The surface covered by this binder combined aromatic side chains, small alanines and glycines with accessible backbone, and an acidic loop. It belonged to an Activator of Hsp90 ATPase homologue 1/2-like C-terminal domain-containing protein from Microbacteriaceae. All structures and changes in binding described here were computed, and none was measured.

Target sequence: MTDDSLSLTVTSGTSVAAVWFALTDGRDGWWPELALEPEVGAAVRETWTEDGRERSADGHVTEAAPPNALGFVWQQATWPAPLHVRFVVEQAGGGSLVTVSEADFAQLPDGSVVRSAHEDGWAFHLTNLLAAASW

Starting minibinder, 72 residues: SAPLQKVVDERKEAMVDILKEIKEAKEIIASGGDDVEAAKKRLAVLLKKRKAVFSKYNDKYVETHDELEAAQ

This is the structural model for those sequences.
Amino acid sequence: MTDDSLSLTVTSGTSVAAVWFALTDGRDGWWPELALEPEVGAAVRETWTEDGRERSADGHVTEAAPPNALGFVWQQATWPAPLHVRFVVEQAGGGSLVTVSEADFAQLPDGSVVRSAHEDGWAFHLTNLLAAASW
Amino acid sequence: SAPLQKVVDERKEAMVDILKEIKEAKEIIASGGDDVEAAKKRLAVLLKKRKAVFSKYNDKYVETHDELEAAQ
């Protein structure tokens, strides 16, 4: 894995369709802080609270190929450039293989710090995605 | 596809009030006031309701998807 990107892959016993639903149209059931409609060009916004302040990352969907691929960009106000996120959901036996990747950290002044924090964040979100897909 | 979008739209309608009430309960819990214990009990009920609605519409979505795929 290069300093410019991250990638995490997990397996699930649930179907591609179930994972895709949880990732897209069902996402507000487990990750409502990320506002995203799965349609190219649709606005993307994540909000969170950090040190008593509301923060956001904003962007748009760049890829929506159901049930297999969702891509978007997002950018915090203090970043000089956006990061590119991509989810791939693939059939694997009777279940699924789910990969999230994020790239362009080299464009950020503290890119390696942001990448490390996002690795932890994506691991957390992937755990919740797969739990939701199996509900 | 139109059948999948119908499932999505129905889910959004079923979920909107539940998500609002969850946010409100979490805000009361974060405040630390006298209402925290009642809000925790209400939140537990709301989380079960959210999970039930999610599960219902996950099943409908997957079923609809599989029916459309089989028709191709």
């Amino acid at each position: 894995m290069t300093d410019d990107s991250l990638s995490l892959t997990v397996t699930s016993g649930t179907s591609v369709a179930a994972v895709w639903f949880a990732l897209t149209d069902g996402r507000d059931g487990w990750w409502p802080e990320l506002a995203l409609e799965p349609e190219v060009g649709a606005a993307v916004r994540e909000t969170w609270t950090e040190d008593g302040r509301e923060r956001s990352a904003d962007g748009h969907v760049t890829e929506a190929a159901p049930p297999n691929a969702l891509g978007f960009v997002w950018q915090q106000a203090t970043w000089p450039a956006p990061l590119h996120v991509r989810f791939v959901v693939e059939q694997a036996g009777g279940g699924s293989l789910v990969t999230v990747s994020e790239a362009d950290f080299a464009q950020l002044p503290d890119g390696s710090v942001v990448r490390s924090a996002h690795e932890d964040g994506w691991a957390f979100h992937l755990t919740n995605l797969l739990a939701a897909a199996s509900w | 596809s139109a059948p999948l979008q119908k499932v999505v739209d129905e889910r959004k309608e079923a979920m909107v009030d539940i998500l609002k009430e969850i946010k409100e309960a979490k805000e009361i819990i974060a405040s630390g006031g006298d209402d925290v214990e009642a809000a925790k009990k209400r939140l537990a009920v709301l989380l079960k309701k959210r999970k039930a609605v999610f599960s219902k519409y996950n099943d409908k979505y997957v079923e609809t998807h599989d029916e459309l795929e089989a028709a191709q």

The binder's first helix ran past the target's acidic Asp25, Asp28 and Glu37. Its second helix covered the target's Phe21, Trp135 and nearby alanines. Each variant was built on and compared with the template, meaning the best design up to that point.

The first variant combined R50V and S55M, and the predicted verdict was a loss. In the template's second helix, Arg50 had hydrogen-bonded to the backbone of target Gly29, and Ser55 to that of target Trp135. Neither new side chain could donate such a bond, a plausible cause, although the variant could not be placed reliably on the target.

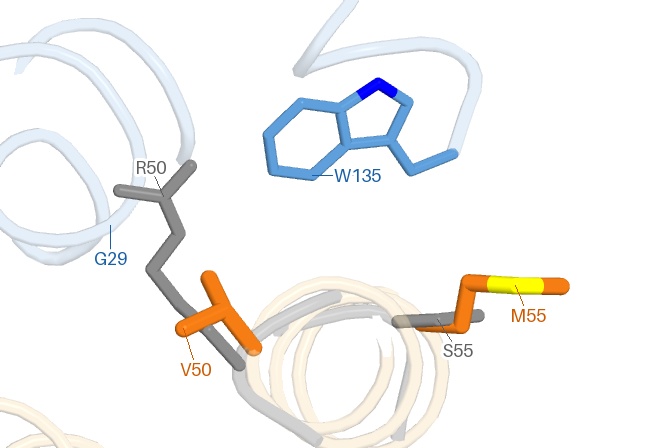
R50V and S55M are overlaid on the template's pose near target Gly29 and Trp135, with old side chains gray, new ones orange and target residues blue. In every panel, a dashed line is a polar contact in that particular model; the description keeps to bonds found in a majority of the models.

The pair K51T and F54I seemed, in the prediction, to hurt binding badly. Binder Lys51 had rested against target Trp135, while binder Phe54 had nestled among the target's Phe21, Ala22, Gly26, Trp30, Ala132 and Trp135. No dependable complex emerged. Shorter, beta-branched side chains may have filled this region poorly.

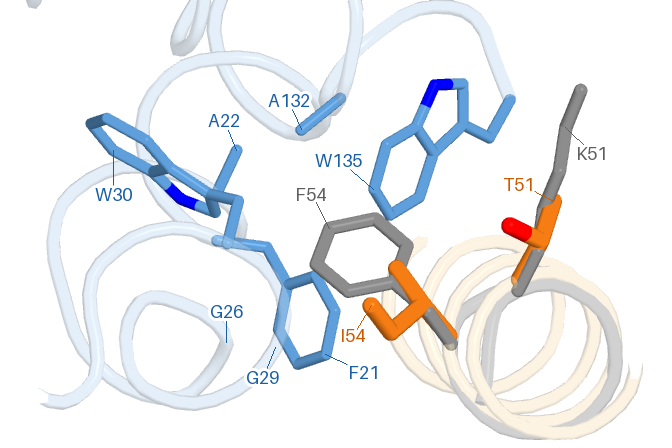
K51T and F54I are overlaid on the template's pose near target Phe21, Trp30 and Trp135.

Y61M, applied alone, yielded a much looser predicted binder. The ring of Tyr61, on the binder's second helix, had lain against target Phe21. The methionine variant's placement was uncertain, but the result suggested that a flexible chain was a poor substitute for ring-to-ring packing.

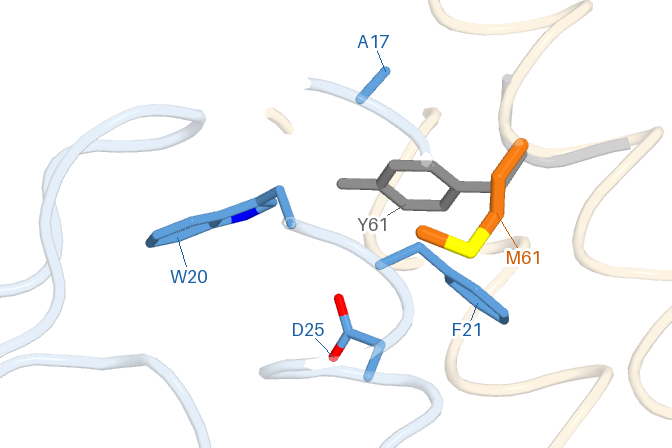
Y61M is overlaid on the template's pose near target Ala17, Trp20 and Phe21.

Bearing L19M and S55E, the binder was predicted to bind far less strongly. Leu19, in its first helix, had touched target Asp28, and its Ser55 had bonded to the backbone of Trp135, the target's last residue. Glutamate might have been repelled by a carboxylate at that chain end, but there was no trustworthy structure, and the two replacements were not separated.

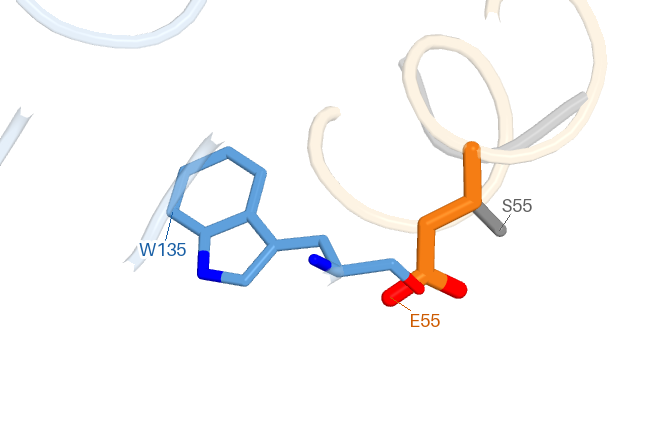
S55E is overlaid on the template's pose beside target Trp135.

Judged against the template, the S55K variant's modelled hold was far firmer. Lysine kept serine's hydrogen bond to the backbone of target Trp135 and also packed against that residue. Its long hydrocarbon stem and positive tip probably suited an aromatic residue at the chain end. This variant became the template.

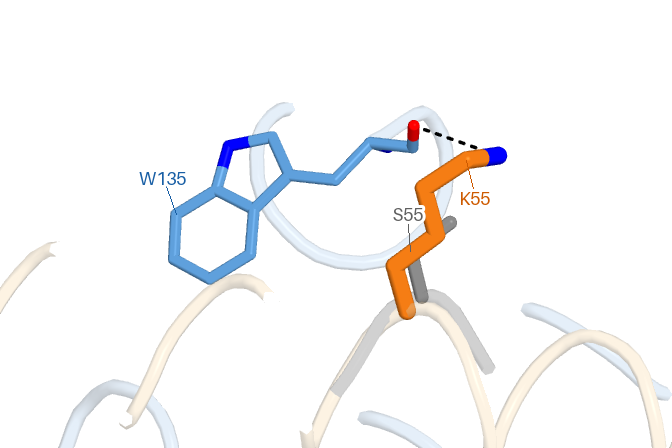
S55K is shown beside target Trp135.

Computationally, the binder carrying R11K, M15H, F54V and Y57W bound very unfavorably compared with the template. Binder Arg11 had formed a salt bridge with target Asp28 and a hydrogen bond to the backbone of target Asp25, whereas binder Met15 and Tyr57 had only grazed the surface. Disturbing that arginine and shrinking the central Phe54 were plausible causes, though no clear binding mode was available to check.

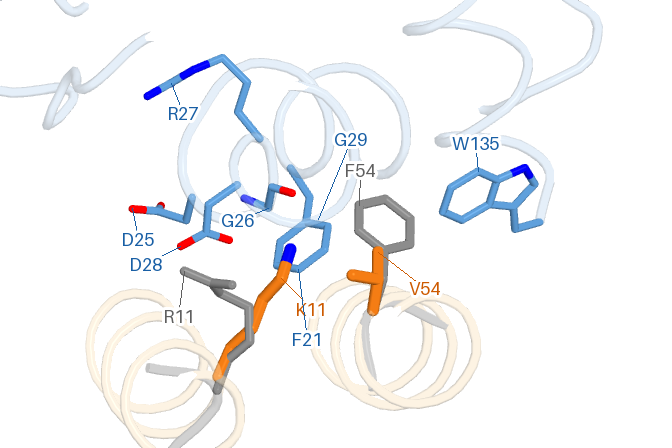
F54V and R11K are overlaid on the template's pose near target Phe21, Asp28 and Trp135.

For L19K with K51R, the predicted verdict was a gain. Where leucine had merely touched target Asp28, binder Lys19 formed a salt bridge, and binder Arg51 stayed against target Trp135 as lysine had. Elsewhere, binder Tyr57 and Asn58 gained packing with target Phe21 and Ala18, respectively, while binder Lys26 lost a salt bridge to target Glu33. The new charge pair was an attractive explanation, but it was not isolated. Both replacements entered the template.

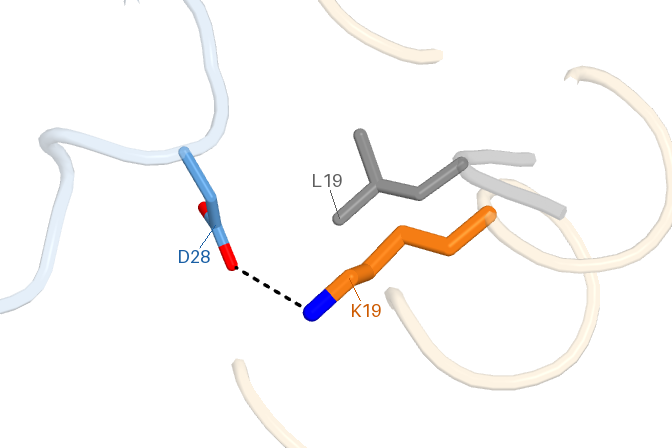
L19K is shown beside target Asp28.

Together, R11K, R50I, F54I and K55S seemed to damage predicted binding severely. They removed the binder arginines that had engaged target Asp28 and Gly29, the central phenyl ring, and a lysine lying against target Trp135. The new contacts could not be established. Returning to Ser55 reversed an earlier gain and probably explained part of the loss.

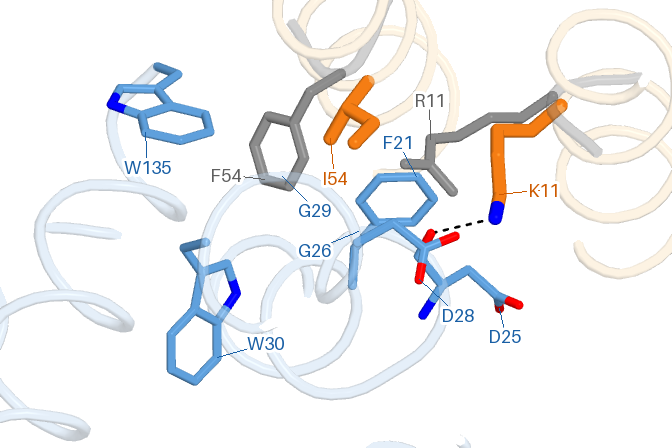
F54I and R11K are shown with target Phe21, Asp28 and Trp135.

R11P, R50E, R51Q and F54V, applied to the template, yielded a far looser binder in the calculation. The old side chains had reached from target Asp25 and Asp28 across to Trp135, and the variant had no well-defined position. Proline may have distorted the first helix, while the loss of positive charge would be expected to suit the acidic surface poorly.

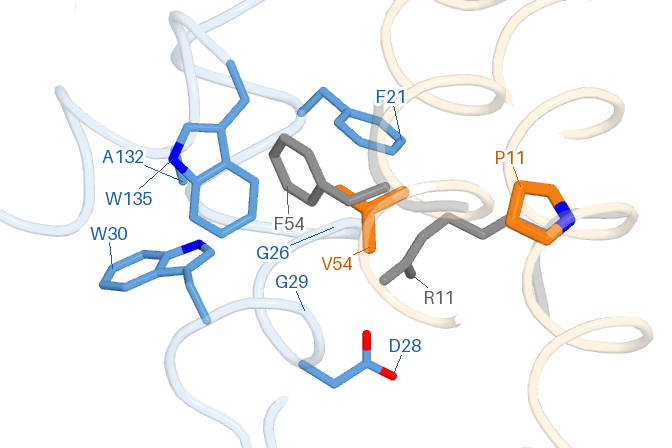
F54V and R11P are overlaid on the template's pose near target Phe21, Asp28 and Trp135.

Bearing R11S, R50Q, F54L and Y61F, the binder had about the same predicted binding strength. Its Ser11 lacked the salt bridge to target Asp28 but hydrogen-bonded to target Asp25, which also paired with binder Lys12. Binder Gln50 only skimmed the loop, and Leu54 retained packing with just Gly26 and Trp135 of the target. Binder Phe61, however, reached target Ala17 and Trp20 as well as Phe21. Gains apparently offset losses, and the template was kept.

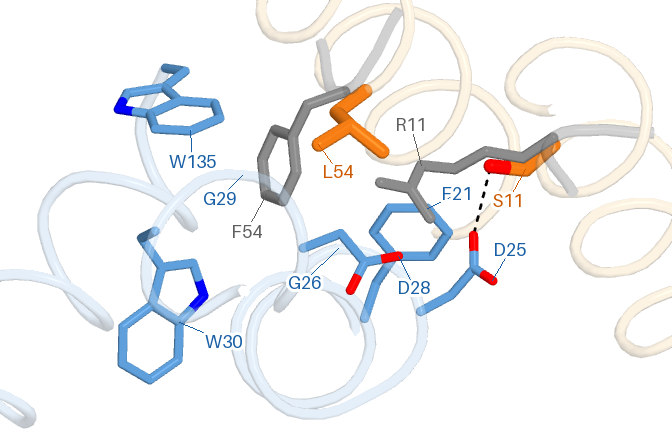
F54L and R11S are shown with target Asp25, Gly26 and Trp135.

Against the template, the computed hold of the variant with R50N and F54Q was much looser. Binder Asn50 preserved the hydrogen bond to the backbone of target Gly29, without arginine's packing. Binder Gln54 bonded to the backbone of target Gly26 but gave up the ring's contacts with target Phe21, Ala22 and Ala132. A new polar bond seemingly could not repay the lost hydrophobic contact.

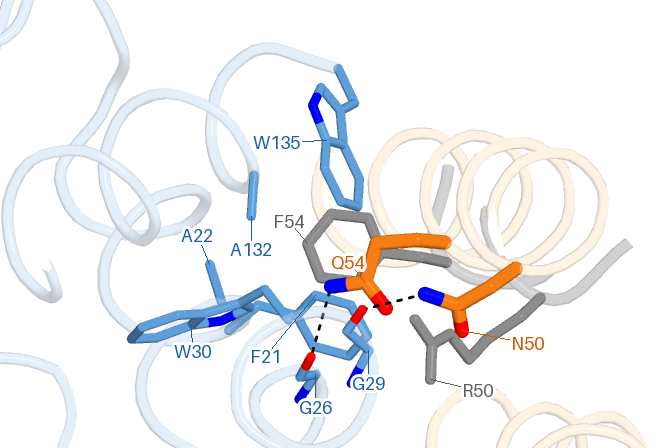
F54Q and R50N are shown with target Phe21, Gly26, Gly29 and Trp135.

In the calculation, the binder carrying Y57V and N58M compared very unfavorably with the template. Its Val57 still touched target Phe21. Its Met58 packed more widely than asparagine had, adding target Ala133 and Trp135, but lost the hydrogen bond to the Ala133 backbone. Position 58 may have needed a donor, although removal of the tyrosine could also have mattered.

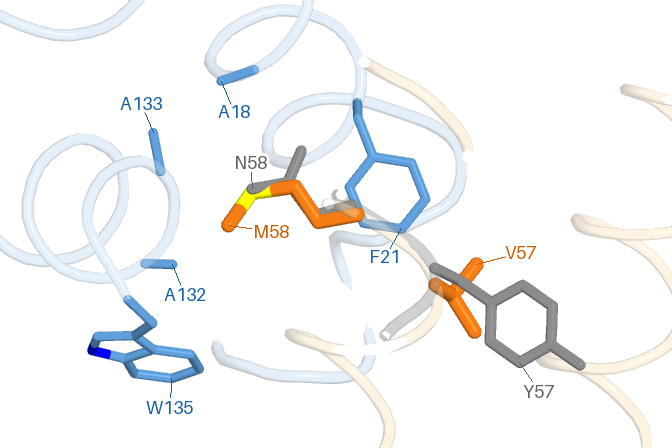
N58M and Y57V are shown with target Phe21, Ala133 and Trp135.

K19M with R50Q received a predicted verdict of heavy loss. Methionine could not maintain binder Lys19's salt bridge to target Asp28, and glutamine had less reach than the arginine that had bonded to target Gly29. With the geometry unresolved, reduced attraction to the acidic loop remained only a likely reading.

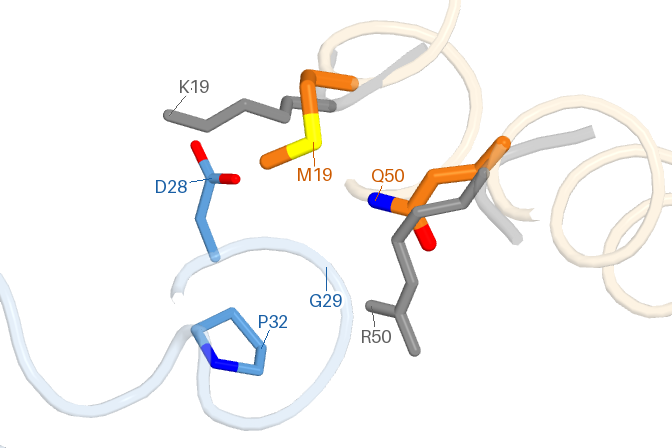
R50Q and K19M are overlaid on the template's pose near target Asp28, Gly29 and Pro32.

K12A alone seemed to hurt modelled binding greatly. Lys12, in the binder's first helix, had formed a salt bridge with target Glu37. No convincing arrangement was found for the variant, whose methyl group offered neither charge nor polarity to that part of the target.

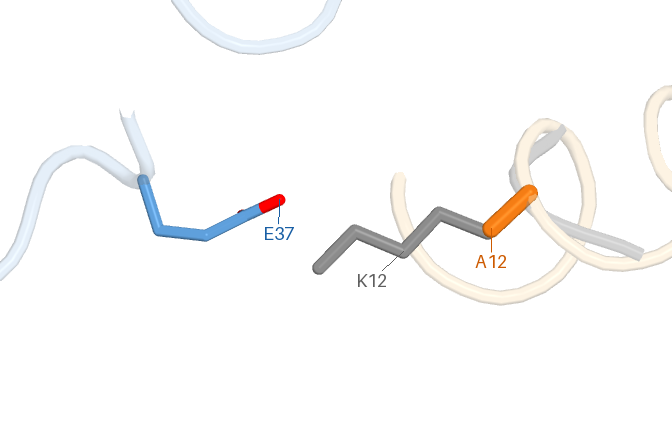
K12A is overlaid on the template's pose beside target Glu37.

R11Y, S31A, R51K and N58R, applied together, yielded a tighter predicted binder. Binder Tyr11 traded arginine's salt bridge and its bond to target Asp25 for hydrogen bonds to target Asp28 and the backbone of Gly26 and Gly29. Binder Arg58 bonded to the backbone of target Ala132, Ala133 and Trp135, where asparagine had bonded only to Ala133. Binder Lys51 remained against target Trp135, and position 31 made no lasting contact before or after. The richer backbone bonding probably outweighed losses elsewhere, including binder Lys55's hydrogen bond, though no single replacement could be credited. All four were carried forward.

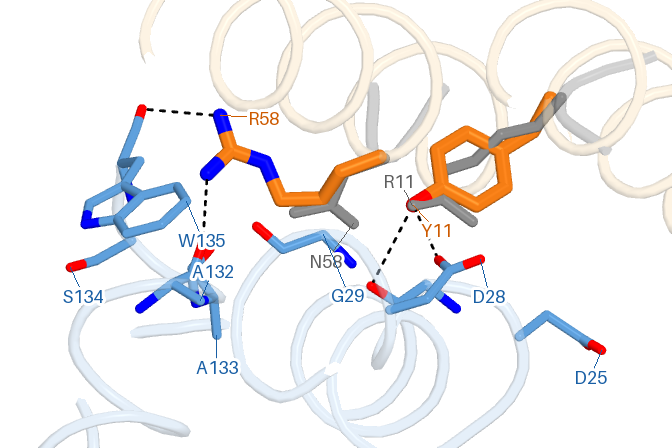
R11Y and N58R are shown with target Gly26, Asp28, Gly29, Ala132, Ala133 and Trp135.

Bearing K19Y and F54W, the binder was expected to bind less strongly. Its Tyr19 met target Asp28 with a hydrogen bond in place of a salt bridge. Its Trp54 bonded to the backbone of target Gly26 but lost packing with Gly29 and Trp30, and binder Tyr11 lost its bonds to the target backbone. The larger ring may have unsettled its neighbors, or the missing charge may have been responsible.

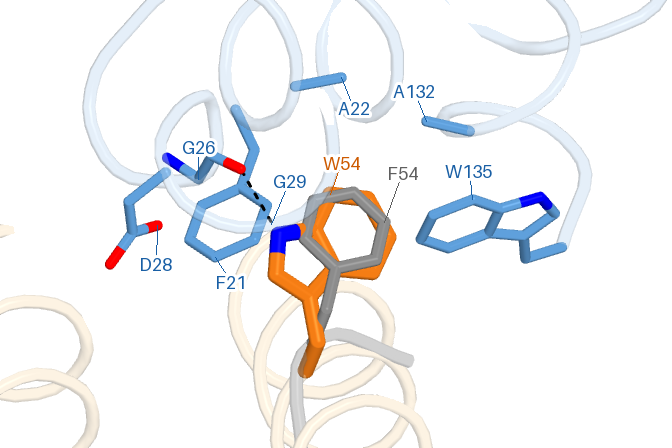
F54W is shown with target Phe21, Gly26, Gly29 and Trp135.

Judged against the template, the variant with V8R, R50N, K51M and Y61M had a looser predicted hold. Binder Arg8 added a salt bridge to target Asp25, which valine had only touched. Binder Asn50, Met51 and Met61 still met target Gly29, Trp135 and Phe21, respectively, but binder Tyr11 again lost its backbone bonds. The extra charge pair apparently did not make up for this and for the missing ring at position 61.

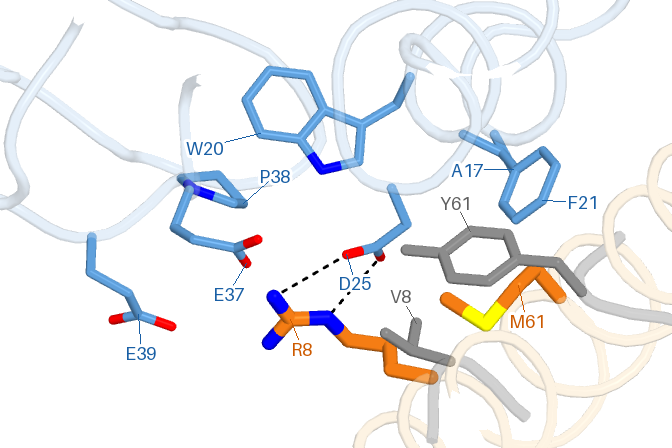
V8R and Y61M are shown with target Phe21 and Asp25.

Computationally, the binder carrying K12S and R58K bound comparably to the template, which was retained. Binder Ser12 lost the salt bridge to target Glu37 and found no stable partner. Binder Lys58 kept arginine's packing but bonded only to target Ala133, while binder Lys55 regained its bond to target Trp135. The Glu37 bridge thus appeared dispensable here, and the contacts did not explain why alanine had fared so much worse in an earlier template.

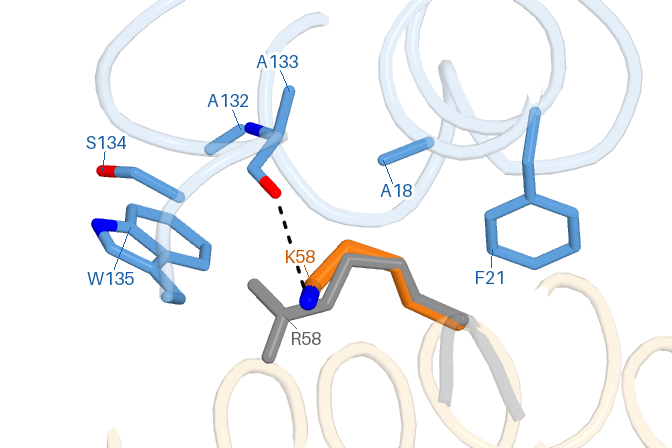
R58K is shown with target Ala132, Ala133 and Trp135.

The best design overall was the template formed by R11Y, S31A, R51K and N58R. Because position 51 had returned to lysine, it differed from the start by R11Y, L19K, S31A, S55K and N58R. It ranked far above the start in predicted binding, and its interface was modelled with confidence.

Final sequence: SAPLQKVVDEYKEAMVDIKKEIKEAKEIIAAGGDDVEAAKKRLAVLLKKRKAVFKKYRDKYVETHDELEAAQ

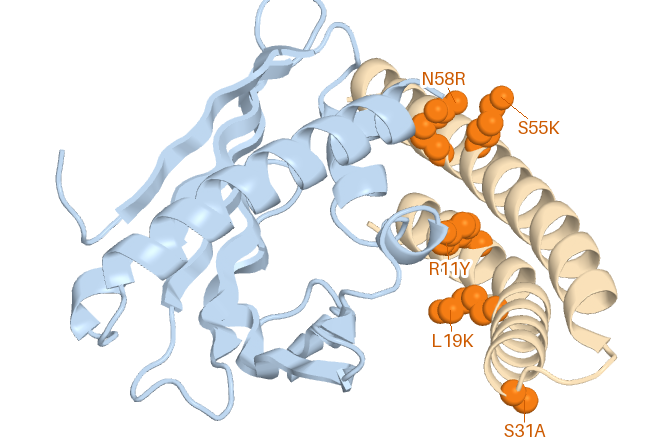
The final complex is shown with the target pale blue, the binder pale orange and side chains that differ from the start as orange spheres.

On the binder's second helix, the predictions favored phenylalanine at position 54, among target Phe21, Trp30 and Trp135, and an aromatic ring at 61 against target Phe21. Around this core they favored lysine at 55 and lysine or arginine at 51 beside target Trp135, a long hydrogen-bond donor such as arginine or lysine at 58 for the backbone around target Ala133, and arginine at 50 by target Gly29. On the first helix, the preferred combination faced target Asp28 with tyrosine at 11 and lysine at 19.

The predictions argued most directly against methionine at binder position 61 and alanine at 12, although serine at 12 was tolerated in one setting. Variants with beta-branched, polar or larger residues at 54, glutamate at 55 or methionine at 58 also fell behind, always alongside other replacements, while leucine at 54 was tolerated in one combination. Overall, they favored a well-fitted aromatic core bordered by positive charges and by side chains able to donate hydrogen bonds to the target's exposed backbone.